Engineer: The target is the bacterial regulatory protein ArsR: MKKVLVYQLISEIFKTLAHPLRIQILMMLSEKERCVCELLNEIGVEQSNLSQHLRILKKQGIIDSRKDGQKMFYRINLPSVLNLVSDAKKTLNDQAKGHEELYKTIKNI

The starting antibody Fv, with heavy (HC) and light (LC) chains each numbered sequentially, is: VH: EVQLVESGGGLVQPGGSLRLSCAASGFTFVVYLMNWVRQAPGKGLEWVSYINKVGNRIYYADSVKGRFTISRDNAKNSLYLQMNSLRAEDTAVYYCAREELDPSSEDYRDGIDYWGQGTLVTVSS VL: DIVMTQSPLSLPVTPGEPASISCRSSQSLVEFGLSNYLDWYLQKPGQSPQLLIYLASNRFSGVPDRFSGSGSGTDFTLKISRVEAEDVGVYYCMQDFGAYTFGQGTRLEIK

This is the structural model for those sequences.
Amino acid sequence: MKKVLVYQLISEIFKTLAHPLRIQILMMLSEKERCVCELLNEIGVEQSNLSQHLRILKKQGIIDSRKDGQKMFYRINLPSVLNLVSDAKKTLNDQAKGHEELYKTIKNI
Amino acid sequence: EVQLVESGGGLVQPGGSLRLSCAASGFTFVVYLMNWVRQAPGKGLEWVSYINKVGNRIYYADSVKGRFTISRDNAKNSLYLQMNSLRAEDTAVYYCAREELDPSSEDYRDGIDYWGQGTLVTVSS
Amino acid sequence: DIVMTQSPLSLPVTPGEPASISCRSSQSLVEFGLSNYLDWYLQKPGQSPQLLIYLASNRFSGVPDRFSGSGSGTDFTLKISRVEAEDVGVYYCMQDFGAYTFGQGTRLEIK
């Protein structure tokens, strides 16, 4: 497999994560499997908008669904994606520390 | 130009096997989901199978589960359908079709947006 | 499995007049998190299918604005505001709940 194909696939993973609602869905599903009703109640967006993000995550292979009676439940299919979100949070924390340290330095002059 | 070219169709006896191929060009194959859709002569469209970009999500129509296997080779820009235990009701034109799913699109563009010309599979004794 | 039922199956239309095609799912797509996962395709005589509408109401690139889609849940509609001769063919709705399912098709003909 050419390295360019691998870079393209890596890029697709980051594109899939590059939306606040998709990050929120993943964080909710990291705790437990959830039905559409629970996701709608917590996120508070229009149902069609939520459905589009669930479709993206599912077709990208990140989440999976199962039918239980009249309801559809979603779960994380690739748990390693949560490590990417966790590392992004660490990066934000490092950025905040940098700004705080600079601000404190300037203030003490 | 986007191209999807199916091959491997032909006449085969019931119980036989056939392998369909689809060569893709003119677009970045690896970022698309791929589908097989068939149409029996004079009949409507029947979805057969799809495979996602990396191959970790594969779905089949109930009518072909256990007999057909979809696969893709992203290095060769190729999609395949291995058909085993063929039956008369599998006689159809088989279309290779790409499906757009762009996670970065503000319009959430989606759908099976390009179809090949199809290859005819005839299952008869 | 979700069954998609189209109505009518045959639709003769006078050129310049409107046309309407219905598609109904056997189960509410909303209840399964499938809200607006419905596409419309046209197969012109002797051609491969082509995408018209995705996500119930969005026109695909190059599709004339006389085509419009609407609906959610179980009931979806494709409308053509003024039918032209080039619109002849078979129209299919499709849903993508796990396994994809096409409706049986609506043949639009000029009468």

Analyst: Every structure and binding outcome here comes from a computed prediction, not a measurement.

Engineer: The first round is LC S35G, at a CDR-L1 serine that grazes target Q47, S48 and S51. Should it go into affinity maturation?

Analyst: Optional; predicted binding seems unaffected. The glycine backbone hydrogen-bonds to target S51, and HC N52 bonds to the target K59 backbone, without net benefit. The starting design remains the parent sequence.

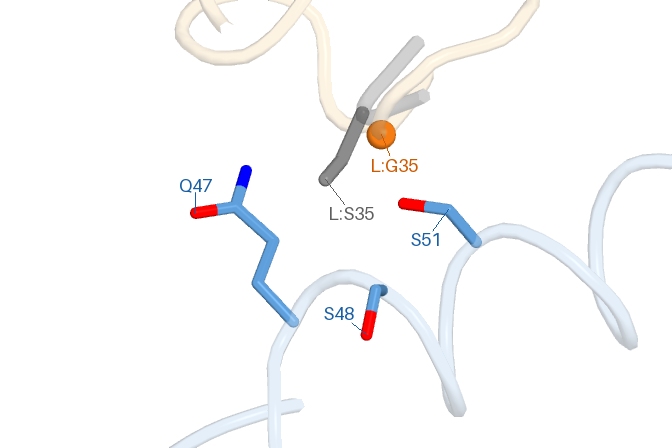
LC S35G beside target Q47, S48 and S51, with the old side chain gray, the new residue orange and target residues blue. These views use one predicted model apiece and draw its polar contacts as dashes; only those that persist from model to model count as bonds in the text.

Engineer: HC P103 in CDR-H3 rests against target K15 and T16, and its backbone hydrogen-bonds to target R22. Does P103K weaken binding?

Analyst: Yes, severely in the prediction, so proline stays. No reliable pose emerges. Lysine may loosen the loop and bring unwelcome positive charge toward target K15 and R22.

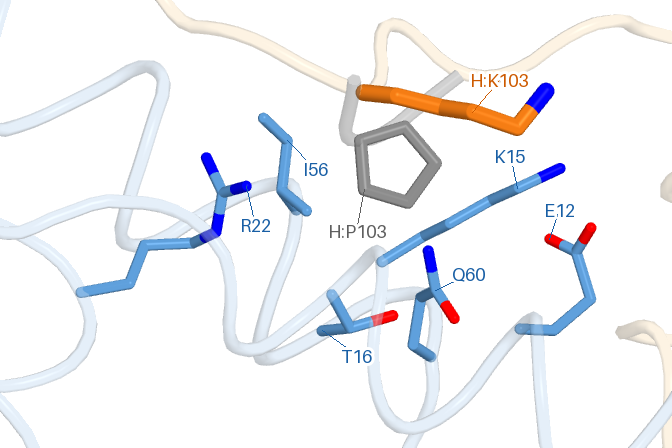
HC P103K with target K15, T16 and R22.

Engineer: HC L33 in CDR-H1 lies against target K59. What is the expected outcome of L33H?

Analyst: Likely impaired relative to the parent sequence, so it is dropped. The new contacts are uncertain, but polar histidine may suit the lysine's hydrocarbon stem less well than leucine does.

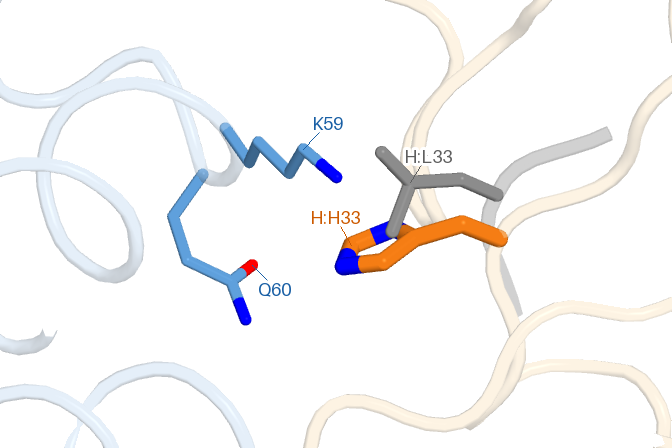
HC L33H with target K59 and Q60.

Engineer: LC L34 in CDR-L1 only brushes target S51. Were the binder to carry L34I, how would it fare?

Analyst: Predicted on par with the parent sequence, which stands. Isoleucine is just as peripheral, and LC F32 loses its contact with target Q70 at no evident cost.

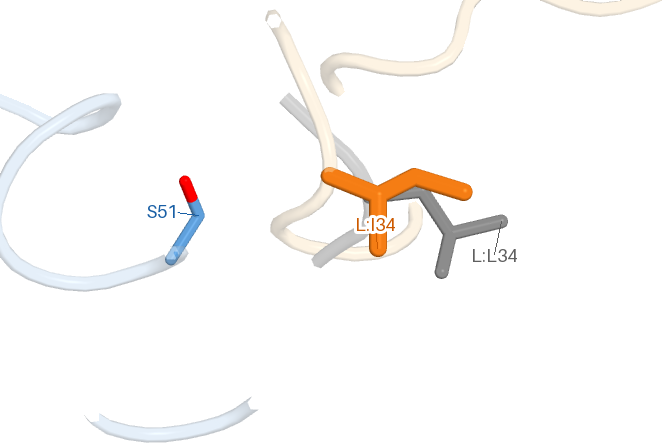
LC L34I with target S51.

Engineer: Should HC P103Y go into maturation, replacing the proline that meets target K15, T16 and R22?

Analyst: No; it seems to undermine predicted binding. There is no dependable pose to inspect. Tyrosine is uncharged, so its bulk or the loss of proline's rigidity may be responsible.

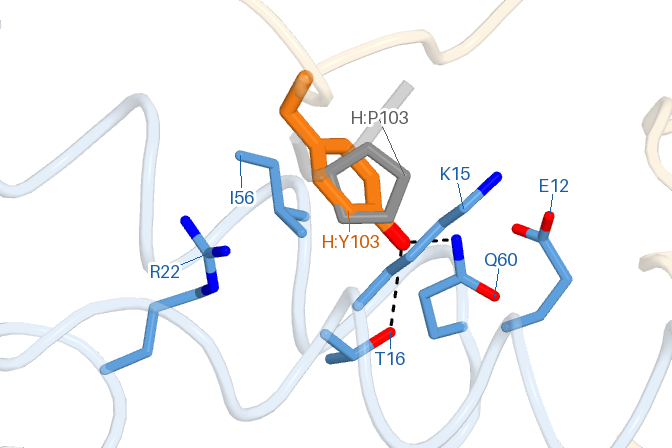
HC P103Y with target K15, T16 and R22.

Engineer: LC N36 in CDR-L1 lightly contacts target S48, S51 and Q52. Does N36Y weaken binding?

Analyst: No, modelled binding looks unaffected, and the parent sequence stays. Tyrosine only skims target S51. Other changes may offset each other: HC R57 gains a hydrogen bond to the target I63 backbone, for instance, while LC V30 loses its bond to target Q47.

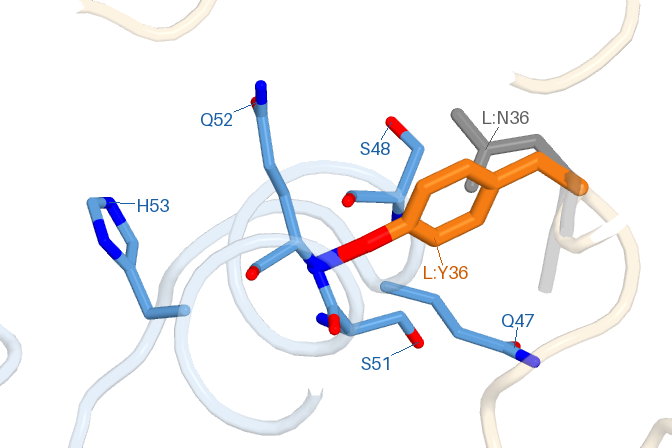
LC N36Y with target S48, S51 and Q52.

Engineer: Give me the expected outcome of HC P103I, at the proline lying against target K15 and T16.

Analyst: Likely impaired relative to the parent sequence, and not kept. Its placement is unresolved. With basic, aromatic and aliphatic replacements all faring worse, I infer that proline's compact shape and backbone constraint matter.

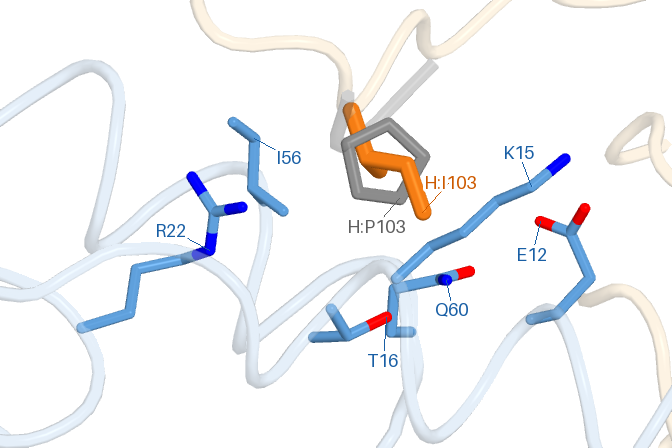
HC P103I with target K15, T16 and R22.

Engineer: LC G33 in CDR-L1 sits just within reach of target V36, S51 and Y74. How would the binder fare with G33N?

Analyst: Likely level in predicted binding, so glycine stays. Asparagine finds no lasting partner. Hydrogen bonds shift elsewhere, with LC Y37 gaining one to target S51 and losing one to the target R55 backbone.

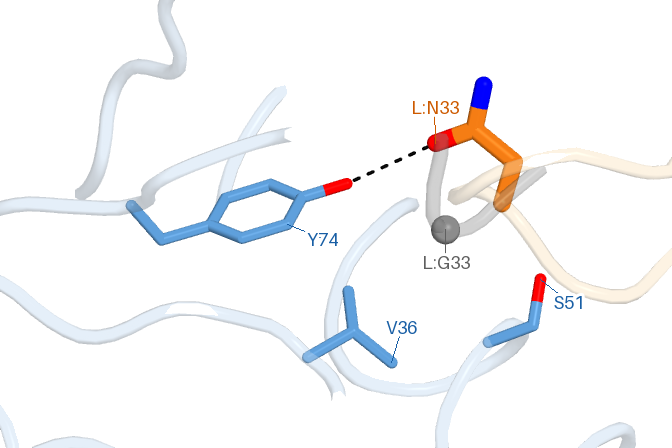
LC G33N with target V36, S51 and Y74.

Engineer: Back at LC S35, loosely touching target Q47, S48 and S51, should S35E go forward?

Analyst: Optional; computed binding seems unchanged, and it is not adopted. Glutamate settles against target S48, and HC N52 again bonds to the target K59 backbone. Since glycine is also tolerated, this side chain probably matters little.

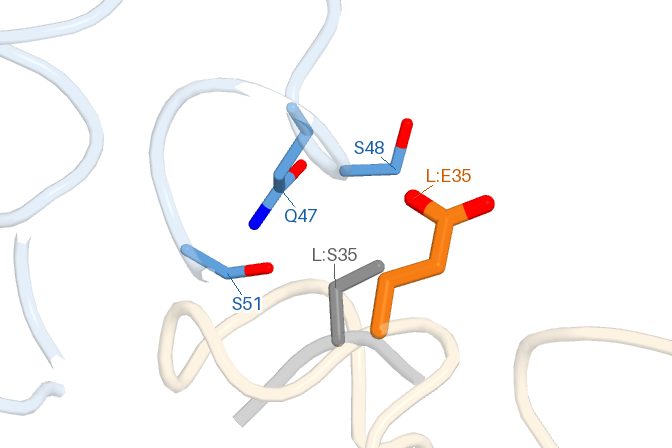
LC S35E with target Q47, S48 and S51.

Engineer: HC Y50 in CDR-H2 scarcely reaches target K59. Does Y50I weaken binding?

Analyst: No, predicted binding looks unaffected, and the parent sequence is retained. Isoleucine makes no consistent contact, while HC K53 gains packing with target E12 and HC D110 a salt bridge to target K59. The tyrosine probably contributes little.

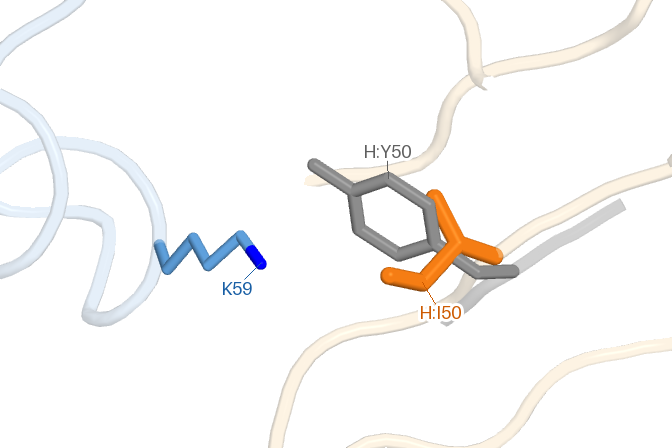
HC Y50I with target K59.

Engineer: HC N52 in CDR-H2 grazes target K59, Q60 and G61. What outcome is expected from N52D?

Analyst: Likely weaker binding than the parent sequence, so asparagine stays. The pose is uncertain, but in several other variants this asparagine hydrogen-bonds to the target K59 backbone. Aspartate lacks the amide donor, which may explain the loss despite the nearby positive charge.

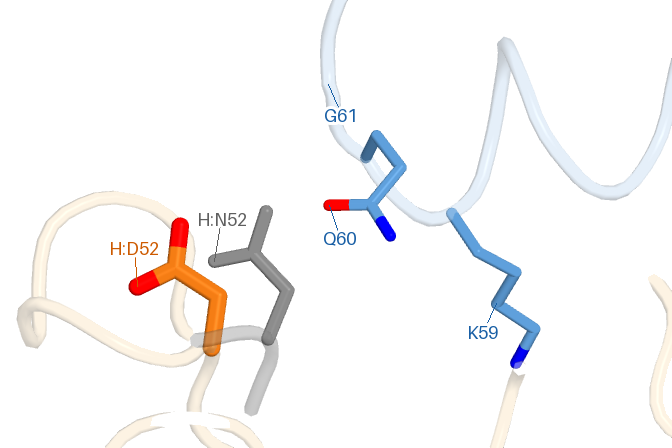
HC N52D with target K59, Q60 and G61.

Engineer: Were the binder to carry HC Y50W, replacing that tyrosine at the fringe of target K59, how would it fare?

Analyst: Likely better in predicted binding, and it becomes the parent sequence. Tryptophan packs against target K59, plausibly because its larger ring reaches where tyrosine and isoleucine fall short. HC N52 and R57 gain hydrogen bonds to the target backbone at K59 and I63, and HC Y59 gains one to target K58, though HC K53 loses its bond to target Q60.

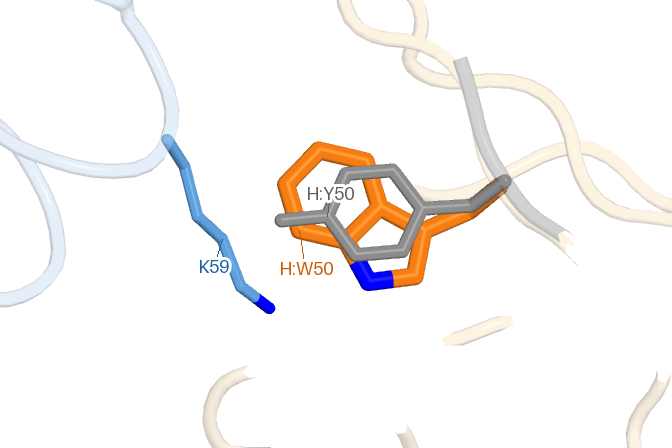
HC Y50W with target K59.

Engineer: In this parent sequence, HC P103 touches target I56 as well as K15, T16 and R22. Should P103K go into maturation here?

Analyst: No; it is predicted to undermine binding badly. Again no trustworthy pose appears, and the tryptophan apparently cannot compensate.

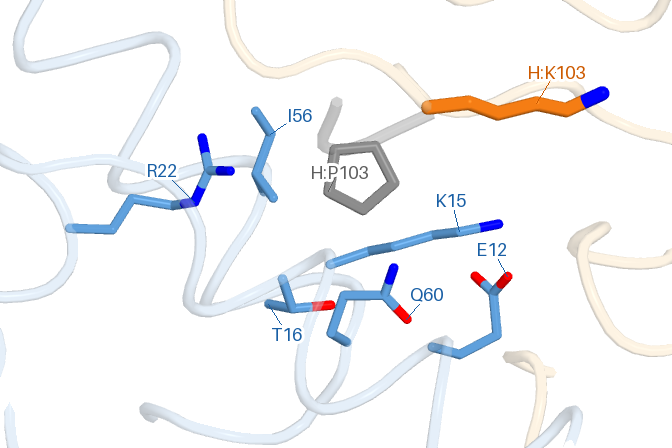
HC P103K with target K15, T16, R22 and I56.

Engineer: LC V30 in CDR-L1 hydrogen-bonds through its backbone to target Q47. Does V30D weaken binding?

Analyst: Yes, it is predicted to, so valine stays. Aspartate holds no stable contact, while LC E31, F32 and L34 pick up target Y74, V36 and L50, respectively. The loop may shift unfavorably. Losing the target Q47 bond is not explanation enough, since earlier rounds lose it harmlessly.

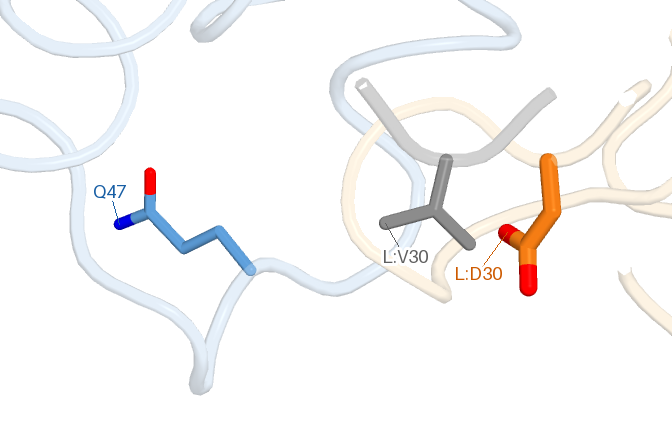
LC V30D with target Q47.

Engineer: LC Y37 in CDR-L1 lies against target S51, Q52 and R55 and hydrogen-bonds to their backbone. Give me the expected outcome of Y37L.

Analyst: Likely comparable to the parent sequence, which stands. Leucine keeps only the packing against target R55, suggesting that those hydrogen bonds add little net stability.

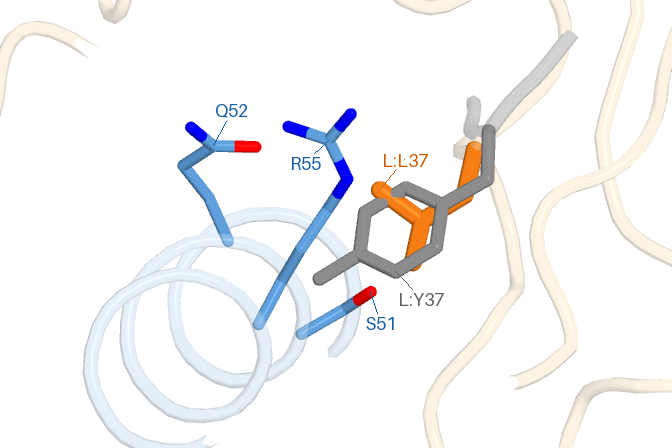
LC Y37L with target S51, Q52 and R55.

Engineer: LC E31 in CDR-L1 makes glancing contact with target Q70. How would a binder carrying E31T fare?

Analyst: Predicted on par, so it is not carried forward. Threonine touches target Q70 just as faintly, and the negative charge seems dispensable.

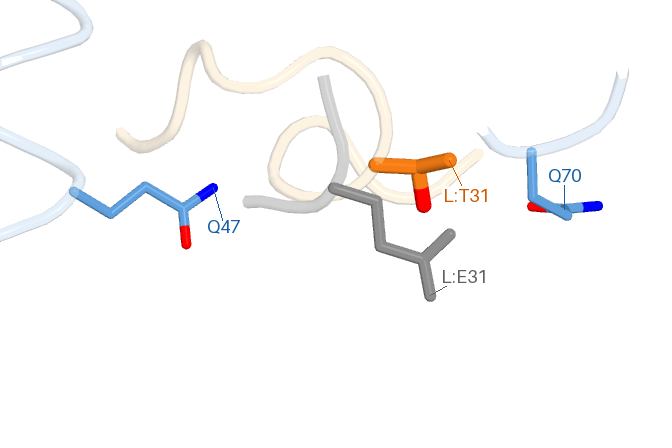
LC E31T with target Q47 and Q70.

Engineer: HC Y108 in CDR-H3 presses against target Q52, H53 and I56 and hydrogen-bonds to that histidine. Should Y108G go into maturation?

Analyst: Yes; it seems to boost predicted binding and joins the parent sequence. Glycine merely brushes target Q52, but HC D110 gains packing and a salt bridge with target K59. LC L34 meets target V36, while LC Y37 loses its bond to the target Q52 backbone. Removing the ring may let CDR-H3 settle better, though the same salt bridge accompanies HC Y50I without benefit, so the contacts do not fully explain the gain.

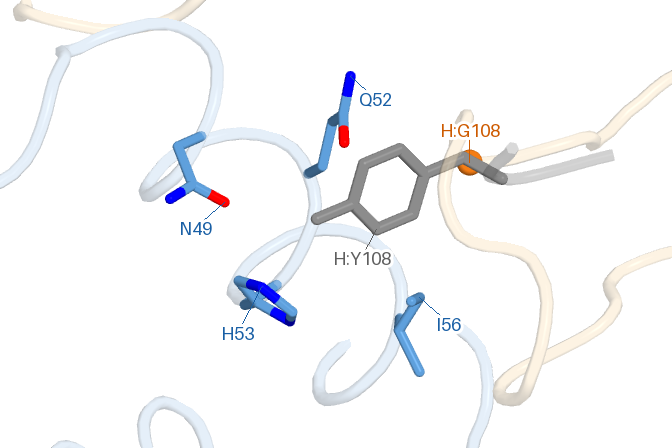
HC Y108G with target Q52, H53 and I56.

Engineer: Which design is best overall?

Analyst: HC Y50W/Y108G, with the LC unchanged. It is predicted to bind far better than the start, with a confidently modelled interface: VH: EVQLVESGGGLVQPGGSLRLSCAASGFTFVVYLMNWVRQAPGKGLEWVSWINKVGNRIYYADSVKGRFTISRDNAKNSLYLQMNSLRAEDTAVYYCAREELDPSSEDGRDGIDYWGQGTLVTVSS VL: DIVMTQSPLSLPVTPGEPASISCRSSQSLVEFGLSNYLDWYLQKPGQSPQLLIYLASNRFSGVPDRFSGSGSGTDFTLKISRVEAEDVGVYYCMQDFGAYTFGQGTRLEIK

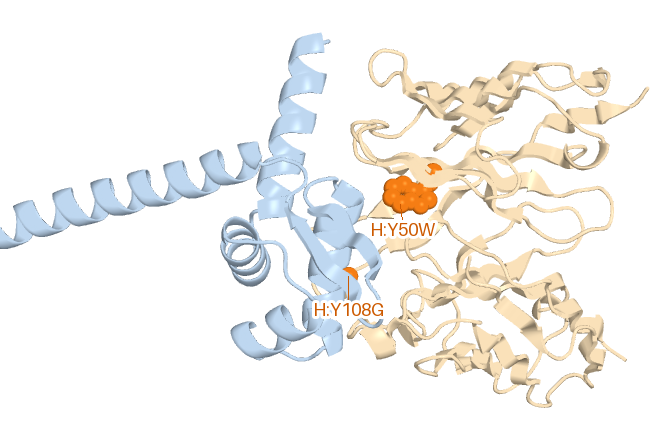
The whole complex, with the target pale blue, the binder pale orange and HC Y50W/Y108G marked by orange spheres.

Engineer: What does this target want from a binder?

Analyst: The predictions favor surrounding target K59 with hydrophobic and aromatic side chains, namely HC L33, W50 and L101 and LC Y100, while acidic HC E99, HC D110 and LC D96 pair with the basic patch of target R55 and K59. They also favor proline at HC 103, an amide at HC 52 and glycine over tyrosine at HC 108.

Around that center, HC K53 and R57 form salt bridges with target E12 and D64, and LC F32 and F97 cover target M72, although no substitution tests these. Most changes tried in CDR-L1 make little predicted difference. The ones to avoid are replacing HC P103, especially with lysine, putting histidine at HC 33, and putting aspartate at HC 52 or LC 30.